Side-chain recognition between a minibinder and a LEA-2 domain protein

The target is a late embryogenesis abundant protein LEA-2 subgroup domain-containing protein from unclassified Chitinophagaceae, possibly a single domain of it. All structures and changes in binding described here are computed, and none is confirmed by measurement.

Target sequence: MKARLFYLICLLVSVIHLHSCRSFKEPDFMRVDNIQLYKLGMKESTLSLNLYYFNPNNSKLKLKEVKGNAWLEGNFLGSFSMDTLIHIPAKDSFYLPVKLKVNMSKLLKNSFAALLGNEVILKVKGIAKVGKSFVYINYNINYEGKQNIAALLK

Starting binder sequence: QPSSRSFRRRVSRKLEKFAKKSGNKLLLELADAIKNNDDDKTREVERKLFKQFDKHGDFYDDDDFSDGARDFLEFFLKLFVSFFFSSN

Co-folded model of the target and the binder:
Amino acid sequence: MKARLFYLICLLVSVIHLHSCRSFKEPDFMRVDNIQLYKLGMKESTLSLNLYYFNPNNSKLKLKEVKGNAWLEGNFLGSFSMDTLIHIPAKDSFYLPVKLKVNMSKLLKNSFAALLGNEVILKVKGIAKVGKSFVYINYNINYEGKQNIAALLK
Amino acid sequence: QPSSRSFRRRVSRKLEKFAKKSGNKLLLELADAIKNNDDDKTREVERKLFKQFDKHGDFYDDDDFSDGARDFLEFFLKLFVSFFFSSN
């Protein structure tokens, strides 16, 4: 009986901590455009693009650095980076100028049939340095999930 | 979820154009498989295309591709990137 009361207290403390983590709303993706290819190679192709987002937060934010890697079906697909300081207005749109390095041979092996009908497992890991006022924190990007890209080709 | 019929036809026509430009029979086979929504054949042809390009991959750069092969790879890369970031 005393052990059950201890577990209930620990559970309540955990719920309280979960509520305190609700200060940031993730930006809403709008579109990608301005895709430019700089190098076409089977080991590495390089390109740039602009990602457009909407900031639903009431606060202005700064984005100092974004970098990460992506895997498709457990195979390294490529890396992305942005190291331009981006000022993100409150309740407004913004864009990220992103550089991509993609392994074309791995992409061809795993992706074209997936784009046309099959689910694939996508994994993304990275870091974004997000600032408010004078303070920067590292926001960890950590996604793993099934994707069906063909439904979005319409 | 299956690809839309309109999109499959558009991709197939692009691949046929690249096949004619490059002389690459595998691109024509891929166009036919996509047109017919034949997933098994699509995977088979992609595997062959991967082997064909990977055989030369360590020594390929922009200057080593035929115009048709370059057009195909650029099309595919831009297509994937566009949908990769759109598929939330």
């Amino acid at each position: 009986m005393k052990a059950r009361l201890f577990y209930l207290i620990c559970l309540l403390v955990s719920v309280i901590h979960l509520h305190s983590c609700r200060s940031f709303k993730e930006p809403d993706f709008m579109r990608v455009d301005n895709i430019q290819l700089y190098k076409l190679g089977m080991k590495e192709s390089t390109l740039s693009l602009n990602l457009y987002y909407f900031n639903p937060n009431n606060s202005k934010l700064k984005l100092k650095e974004v970098k990460g890697n992506a895997w498709l079906e457990g195979n390294f697909l490529g890396s992305f980076s942005m190291d331009t300081l981006i000022h993100i207005p409150a309740k407004d749109s913004f864009y990220l100028p992103v550089k991509l390095k993609v392994n074309m041979s791995k992409l061809l092996k795993n992706s074209f049939a997936a784009l046309l009908g099959n689910e694939v497992i996508l994994k993304v890991k990275g870091i974004a340095k997000v600032g408010k006022s004078f303070v920067y924190i590292n926001y960890n990007i950590n996604y793993e999930g099934k994707q069906n890209i063909a439904a979005l080709l319409k | 979820q299956p690809s839309s019929r309109s999109f499959r036809r558009r991709v197939s026509r692009k691949l046929e154009k690249f096949a004619k430009k490059s002389g690459n029979k595998l691109l024509l086979e891929l166009a036919d498989a996509i047109k017919n929504n034949d997933d098994d054949k699509t995977r088979e042809v992609e595997r062959k295309l991967f082997k064909q390009f990977d055989k030369h991959g360590d020594f390929y750069d922009d200057d080593d591709f035929s115009d048709g092969a370059r057009d195909f790879l650029e099309f595919f890369l831009k297509l994937f990137v566009s949908f990769f970031f759109s598929s939330n």

The 88-residue binder lays its fourth helix, rich in phenylalanine and leucine, between the target's strands (Leu37, Leu47, Leu100) and helices (Leu107, Leu108, Leu153). Its other three helices gather around target Phe112, Ala113 and Leu116. Below, swapped residues always belong to the binder, and the residues they touch belong to the target.

Trial 1. Glutamine goes in place of Asp58, which grazes Lys43, and tryptophan in place of Glu74, which rests on Leu37. Here the swaps lower predicted binding. The variant has no reliable modelled position on the target. The bulky indole may fit poorly beside Leu37, but either swap could be responsible.

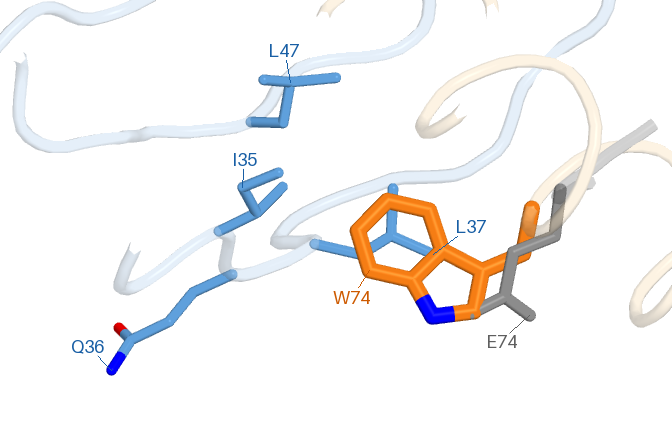
Tryptophan in place of binder Glu74 near target Ile35, Leu37 and Leu47, with the old side chain gray, the new one orange and target residues blue. Throughout, dashed lines are the polar contacts of just the one model drawn; the description keeps to bonds found in a majority of the models.

Trial 2. The binder takes isoleucine in place of Leu79, which brushes Phe112 and Leu153, and glycine in place of Asn88, which brushes Leu152. The variant is likely on par with the best design so far in predicted binding, and is set aside. Ile79 only skims Leu152, Gly88 makes no lasting contact, and binder Glu46 loses its hydrogen bond to the Phe112 backbone. Neither old side chain seems to have contributed much.

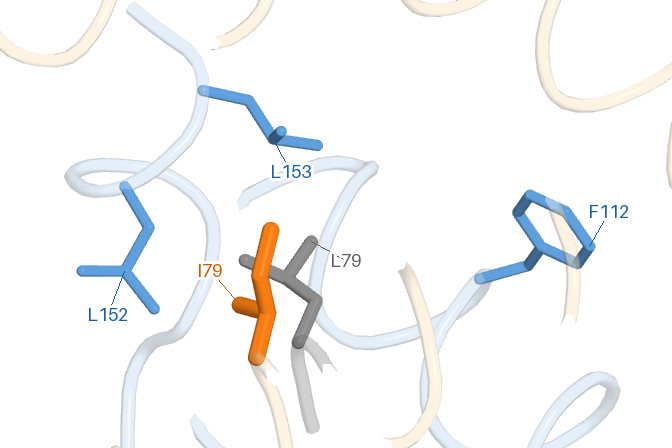
Isoleucine in place of binder Leu79, with target Phe112, Leu152 and Leu153.

Trial 3. Phenylalanine goes in place of Ser82, and leucine in place of Asn88; the old residues just reach Ile35 and Leu152, respectively. The pair is expected to improve binding and is carried forward. Phe82 lies against Val32 and Ile35, and Leu88 against Tyr143. Both trade a small polar group for one that can cover nonpolar surface, a plausible source of their shared gain.

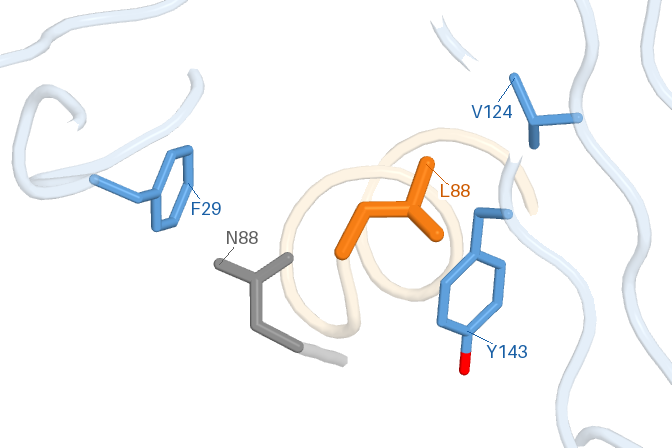
Leucine in place of binder Asn88, with target Phe29, Val124 and Tyr143.

Trial 4. The single swap is leucine in place of Val81, which sits against Leu100. Here predicted binding falls, and valine stays. Leu81 reaches Leu47 as well as Leu100, but binder Ile34 loses Phe112 and binder Glu46 loses a hydrogen bond to the Ser111 backbone. The longer side chain may nudge the binder out of register.

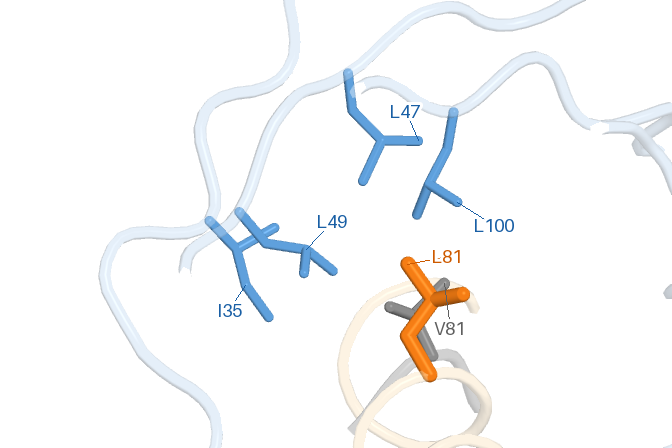
Leucine in place of binder Val81, with target Leu47, Leu49 and Leu100.

Trial 5. Glutamine goes in place of Asp39, alanine in place of Phe50, and proline in place of Phe65. Asp39 grazes Ala113 and Asn118, Phe50 leans on Ser105 and Lys109, and Phe65 covers Leu40 and Met42. The model makes this a likely better binder than the best design so far, and all three swaps are kept. Gln39 hydrogen-bonds to Asn118 and the Leu116 backbone, while Ala50 fits against Leu108 and Lys109. Pro65 has no stable contact, but binder Asp58 now bonds to the Met42 backbone. Glutamine's reach and alanine's small size may seat the third helix better, though no swap is tested alone.

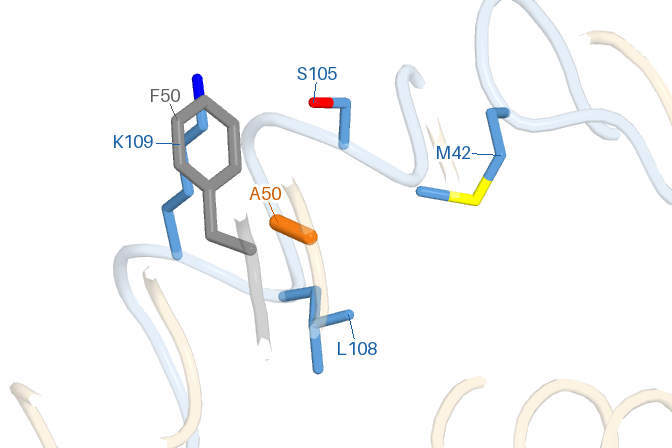
Alanine in place of binder Phe50, with target Ser105, Leu108 and Lys109.

Trial 6. Methionine in place of Asp38, a loop residue at the fringe of Leu116, is expected to leave binding about as it is, and is not adopted. Met38 finds no steady partner, while contacts elsewhere are both gained and lost. A nonpolar side chain presumably offers little with nothing to cover.

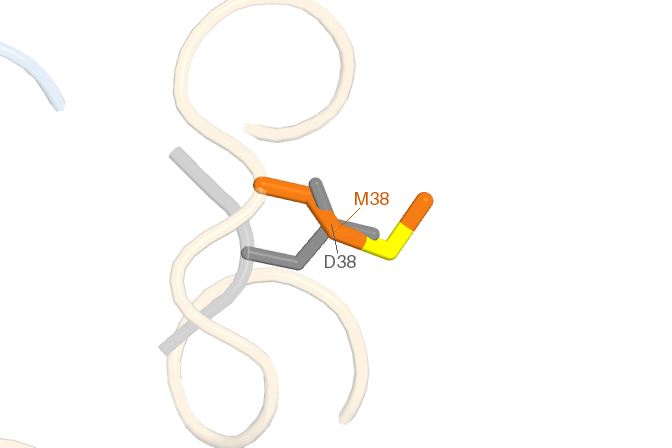
Methionine in place of binder Asp38, with no target residue close enough to be drawn.

Trial 7. Alanine goes in place of Val11, lysine in place of Leu30, and valine in place of Phe53. Val11 brushes Phe112, Leu30 presses on it, and Phe53 meets Met42 and Leu108. Here predicted binding drops sharply, and the swaps are discarded. No dependable binding arrangement emerges. Shrinking two nonpolar side chains and placing a charge beside Phe112 could each do harm.

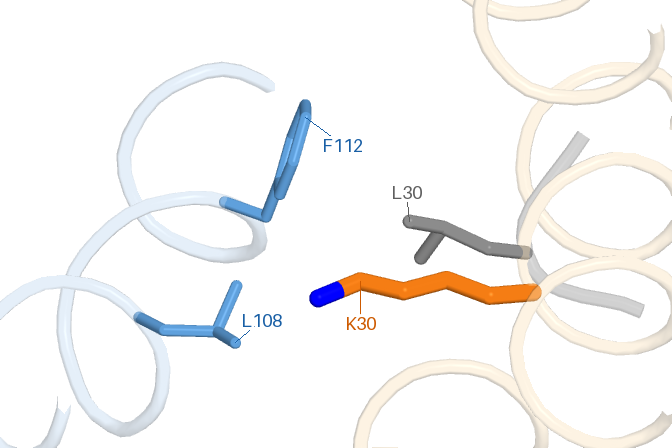
Lysine in place of binder Leu30, laid onto the earlier design's pose, with target Leu108 and Phe112.

Trial 8. Leucine goes in place of Phe76, which lies among Met104, Leu107, Leu108, Ser111 and Phe112. The prediction is a likely better binder than the best design so far, and leucine is retained. Leu76 keeps all these partners except Ser111. Binder Val11 gains Phe112, and binder Gln39 shifts its backbone hydrogen bond from Leu116 to Ala113. The smaller side chain may let the target helix settle more comfortably while remaining covered.

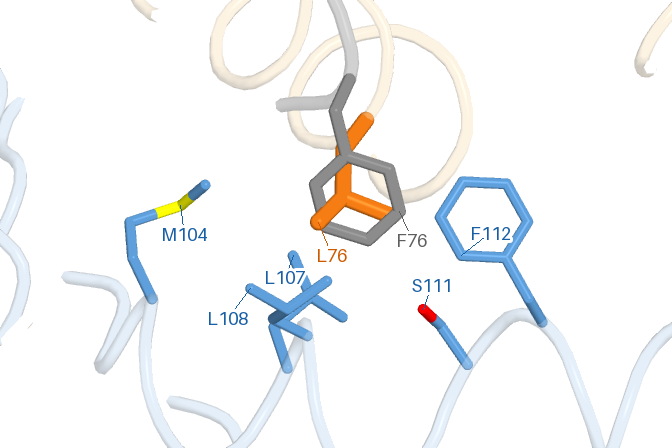
Leucine in place of binder Phe76, with target Met104, Leu107, Leu108, Ser111 and Phe112.

Trial 9. Aspartate goes in place of Glu46, and lysine in place of Asp58. Glu46 lies along Leu108, Lys109 and Phe112 and hydrogen-bonds to the backbone of Phe112 and Ala113; Asp58 skims the stretch from Lys39 to Met42. The pair is expected to weaken binding greatly and is dropped. The variant cannot be placed with confidence. A shortened acid and a positive charge near Lys39 are both possible causes.

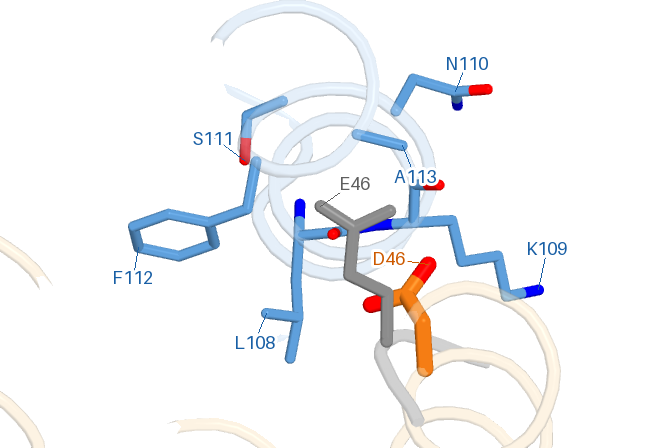
Aspartate in place of binder Glu46, laid onto the earlier design's pose, with target Leu108 through Ala113.

Trial 10. Aspartate in place of Glu46 now comes alone, at the same site beside Leu108 through Ala113. Here predicted binding falls steeply, so glutamate remains. Asp46 keeps both backbone hydrogen bonds but loses Leu108 and Lys109, and binder Gln39 lets go of Ala113. Glutamate's extra methylene apparently lets it bond and pack at once. This swap could account for the previous trial's loss, leaving the effect of lysine at binder position 58 unknown.

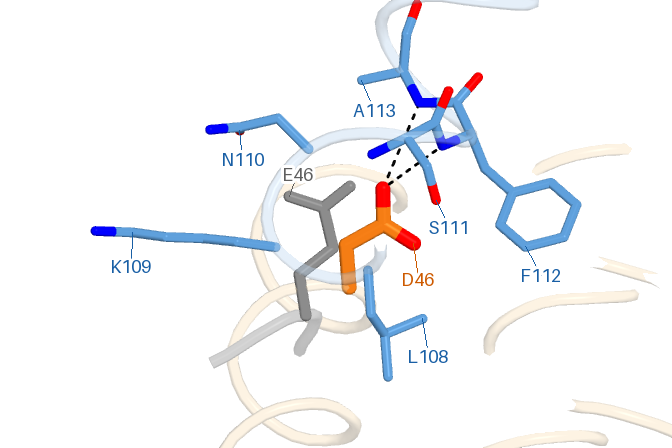
Aspartate in place of binder Glu46, with target Leu108, Lys109, Phe112 and Ala113.

Trial 11. Glutamate goes in place of Arg8, which rests on Leu116, and isoleucine in place of Leu88, which rests on Tyr143. In the model this is likely a better binder than the best design so far, and both swaps stay. Glu8 only grazes Leu115, Leu116 and Ala150, while Ile88 forms a backbone-to-backbone hydrogen bond with target Arg4. Binder Gln39 gains Leu116, and binder Leu79 gains Leu153. These contacts do not clearly explain the gain.

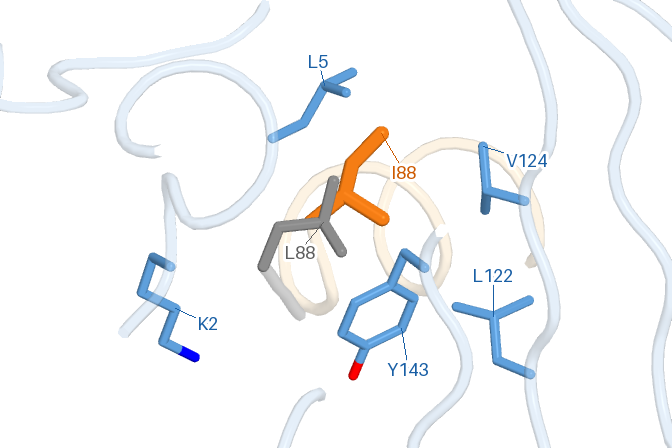
Isoleucine in place of binder Leu88, with target Lys2, Leu5, Val124 and Tyr143.

Trial 12. Glutamate in place of Asp54, which hydrogen-bonds to Ser105, is expected to improve binding and is carried forward. Glu54 keeps that bond, packs against Ser105 and adds a salt bridge to Lys109. Binder Asp58 also gains a hydrogen bond to the Leu40 backbone. The charge is unchanged, so the benefit probably comes from reach.

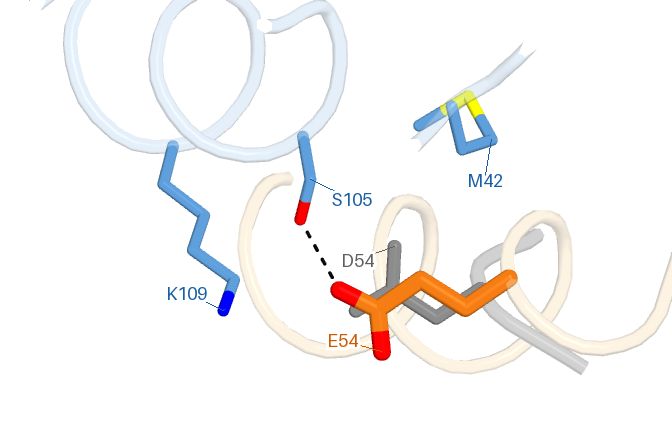
Glutamate in place of binder Asp54, with target Met42, Ser105 and Lys109.

Trial 13. Aspartate goes in place of Thr42, which nestles against Phe112, Ala113 and Leu116, and in place of Glu74, which lies on Leu37. Here the swaps lower predicted binding severely, and neither is kept. The model finds no trustworthy placement. Both put a short, charged side chain against nonpolar surface, where shedding water is probably costly, but their effects cannot be separated.

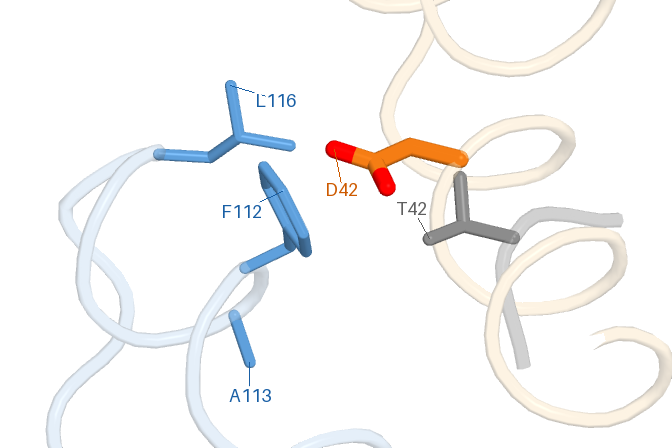
Aspartate in place of binder Thr42, with target Phe112, Ala113 and Leu116.

Trial 14. Leucine goes in place of Phe59, and isoleucine in place of Phe80. Phe59 covers Leu40 and Met42 and shares a backbone hydrogen bond with Leu40; Phe80 meets Leu77 and Leu107. The prediction is a far poorer binder than the best design so far, so both rings stay. The variant has no well-defined position on the target. Either smaller side chain might leave a gap.

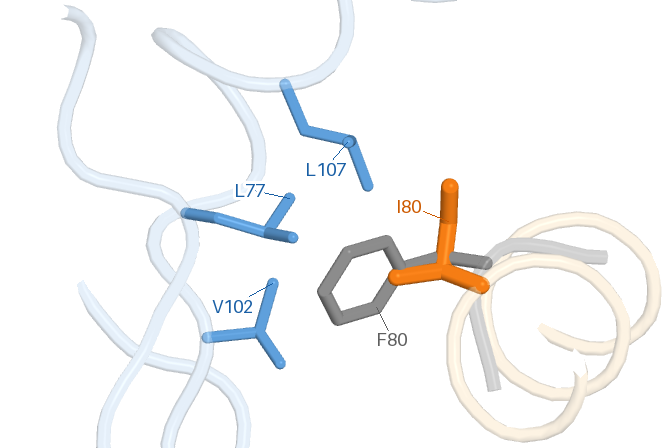
Isoleucine in place of binder Phe80, with target Leu77, Val102 and Leu107.

Trial 15. Tryptophan goes in place of Phe59, on Leu40 and Met42, and tyrosine in place of Ser87, which touches Gln147. The pair is expected to weaken binding greatly and is set aside. Trp59 keeps the old contacts, and Tyr87 hydrogen-bonds to Gln147 and reaches Leu152. However, binder Asp58 loses its bond to the Leu40 backbone, and binder Tyr60 loses Leu37 and Leu40. The larger ring at 59 may displace its loop neighbours, although tyrosine could also be responsible.

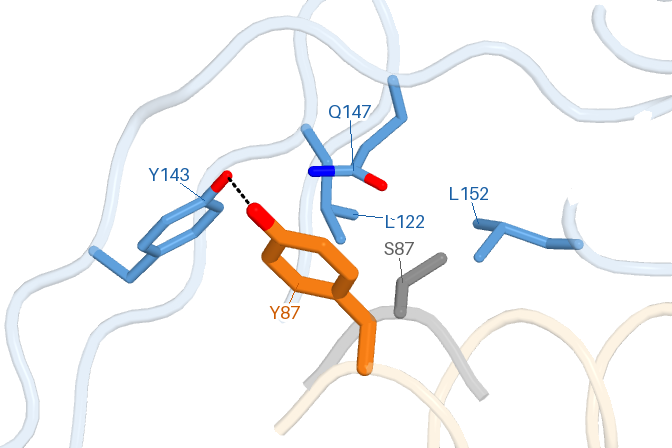
Tyrosine in place of binder Ser87, with target Tyr143, Gln147 and Leu152.

The best design overall comes from trial 12. It carries Glu8, Gln39, Ala50, Glu54, Pro65, Leu76, Phe82 and Ile88, has a confidently modelled interface, and is predicted to bind far better than the start.

Final binder sequence: QPSSRSFERRVSRKLEKFAKKSGNKLLLELADAIKNNDQDKTREVERKLAKQFEKHGDFYDDDDPSDGARDFLEFLLKLFVFFFFSSI

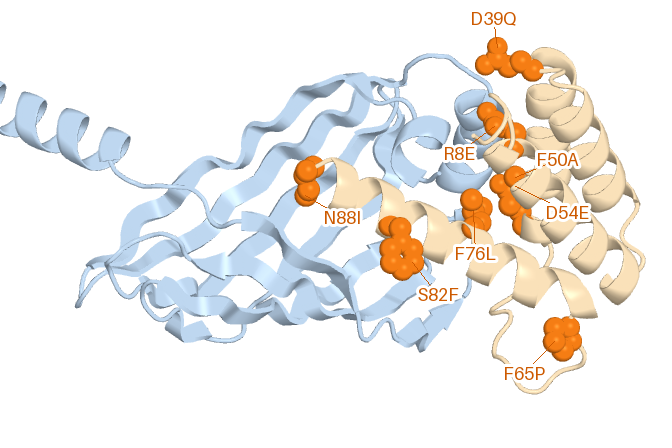
The final complex, with the target pale blue, the binder pale orange and side chains that differ from the start as orange spheres.

The predictions favor a nonpolar fourth helix fitted closely between the target's strands and helices. Binder Leu73, Leu77, Phe80 and Phe83 through Phe85 supply much of this surface, though none is tested singly. Fit appears to matter more than bulk: leucine is preferred to phenylalanine at binder position 76, and valine to leucine at 81. Nonpolar residues at 82 and 88, over target Ile35 and Tyr143, are favored as a pair.

Along the target helix from Ser105 to Leu116, the models favor glutamate over aspartate at binder positions 46 and 54, the first bonding to the backbone of target Phe112 and Ala113, the second to target Ser105 and Lys109. Binder Gln39 and Ala50 suit this face as part of a combined change. Evidence from grouped swaps also suggests keeping uncharged residues at binder 11, 30 and 42 around target Phe112, phenylalanine at 59 over target Leu40 and Met42, and glutamate at 74. The predictions argue against shortening the acids that reach the target, putting charges against its nonpolar patches, and adding bulk that gains one contact at the expense of others.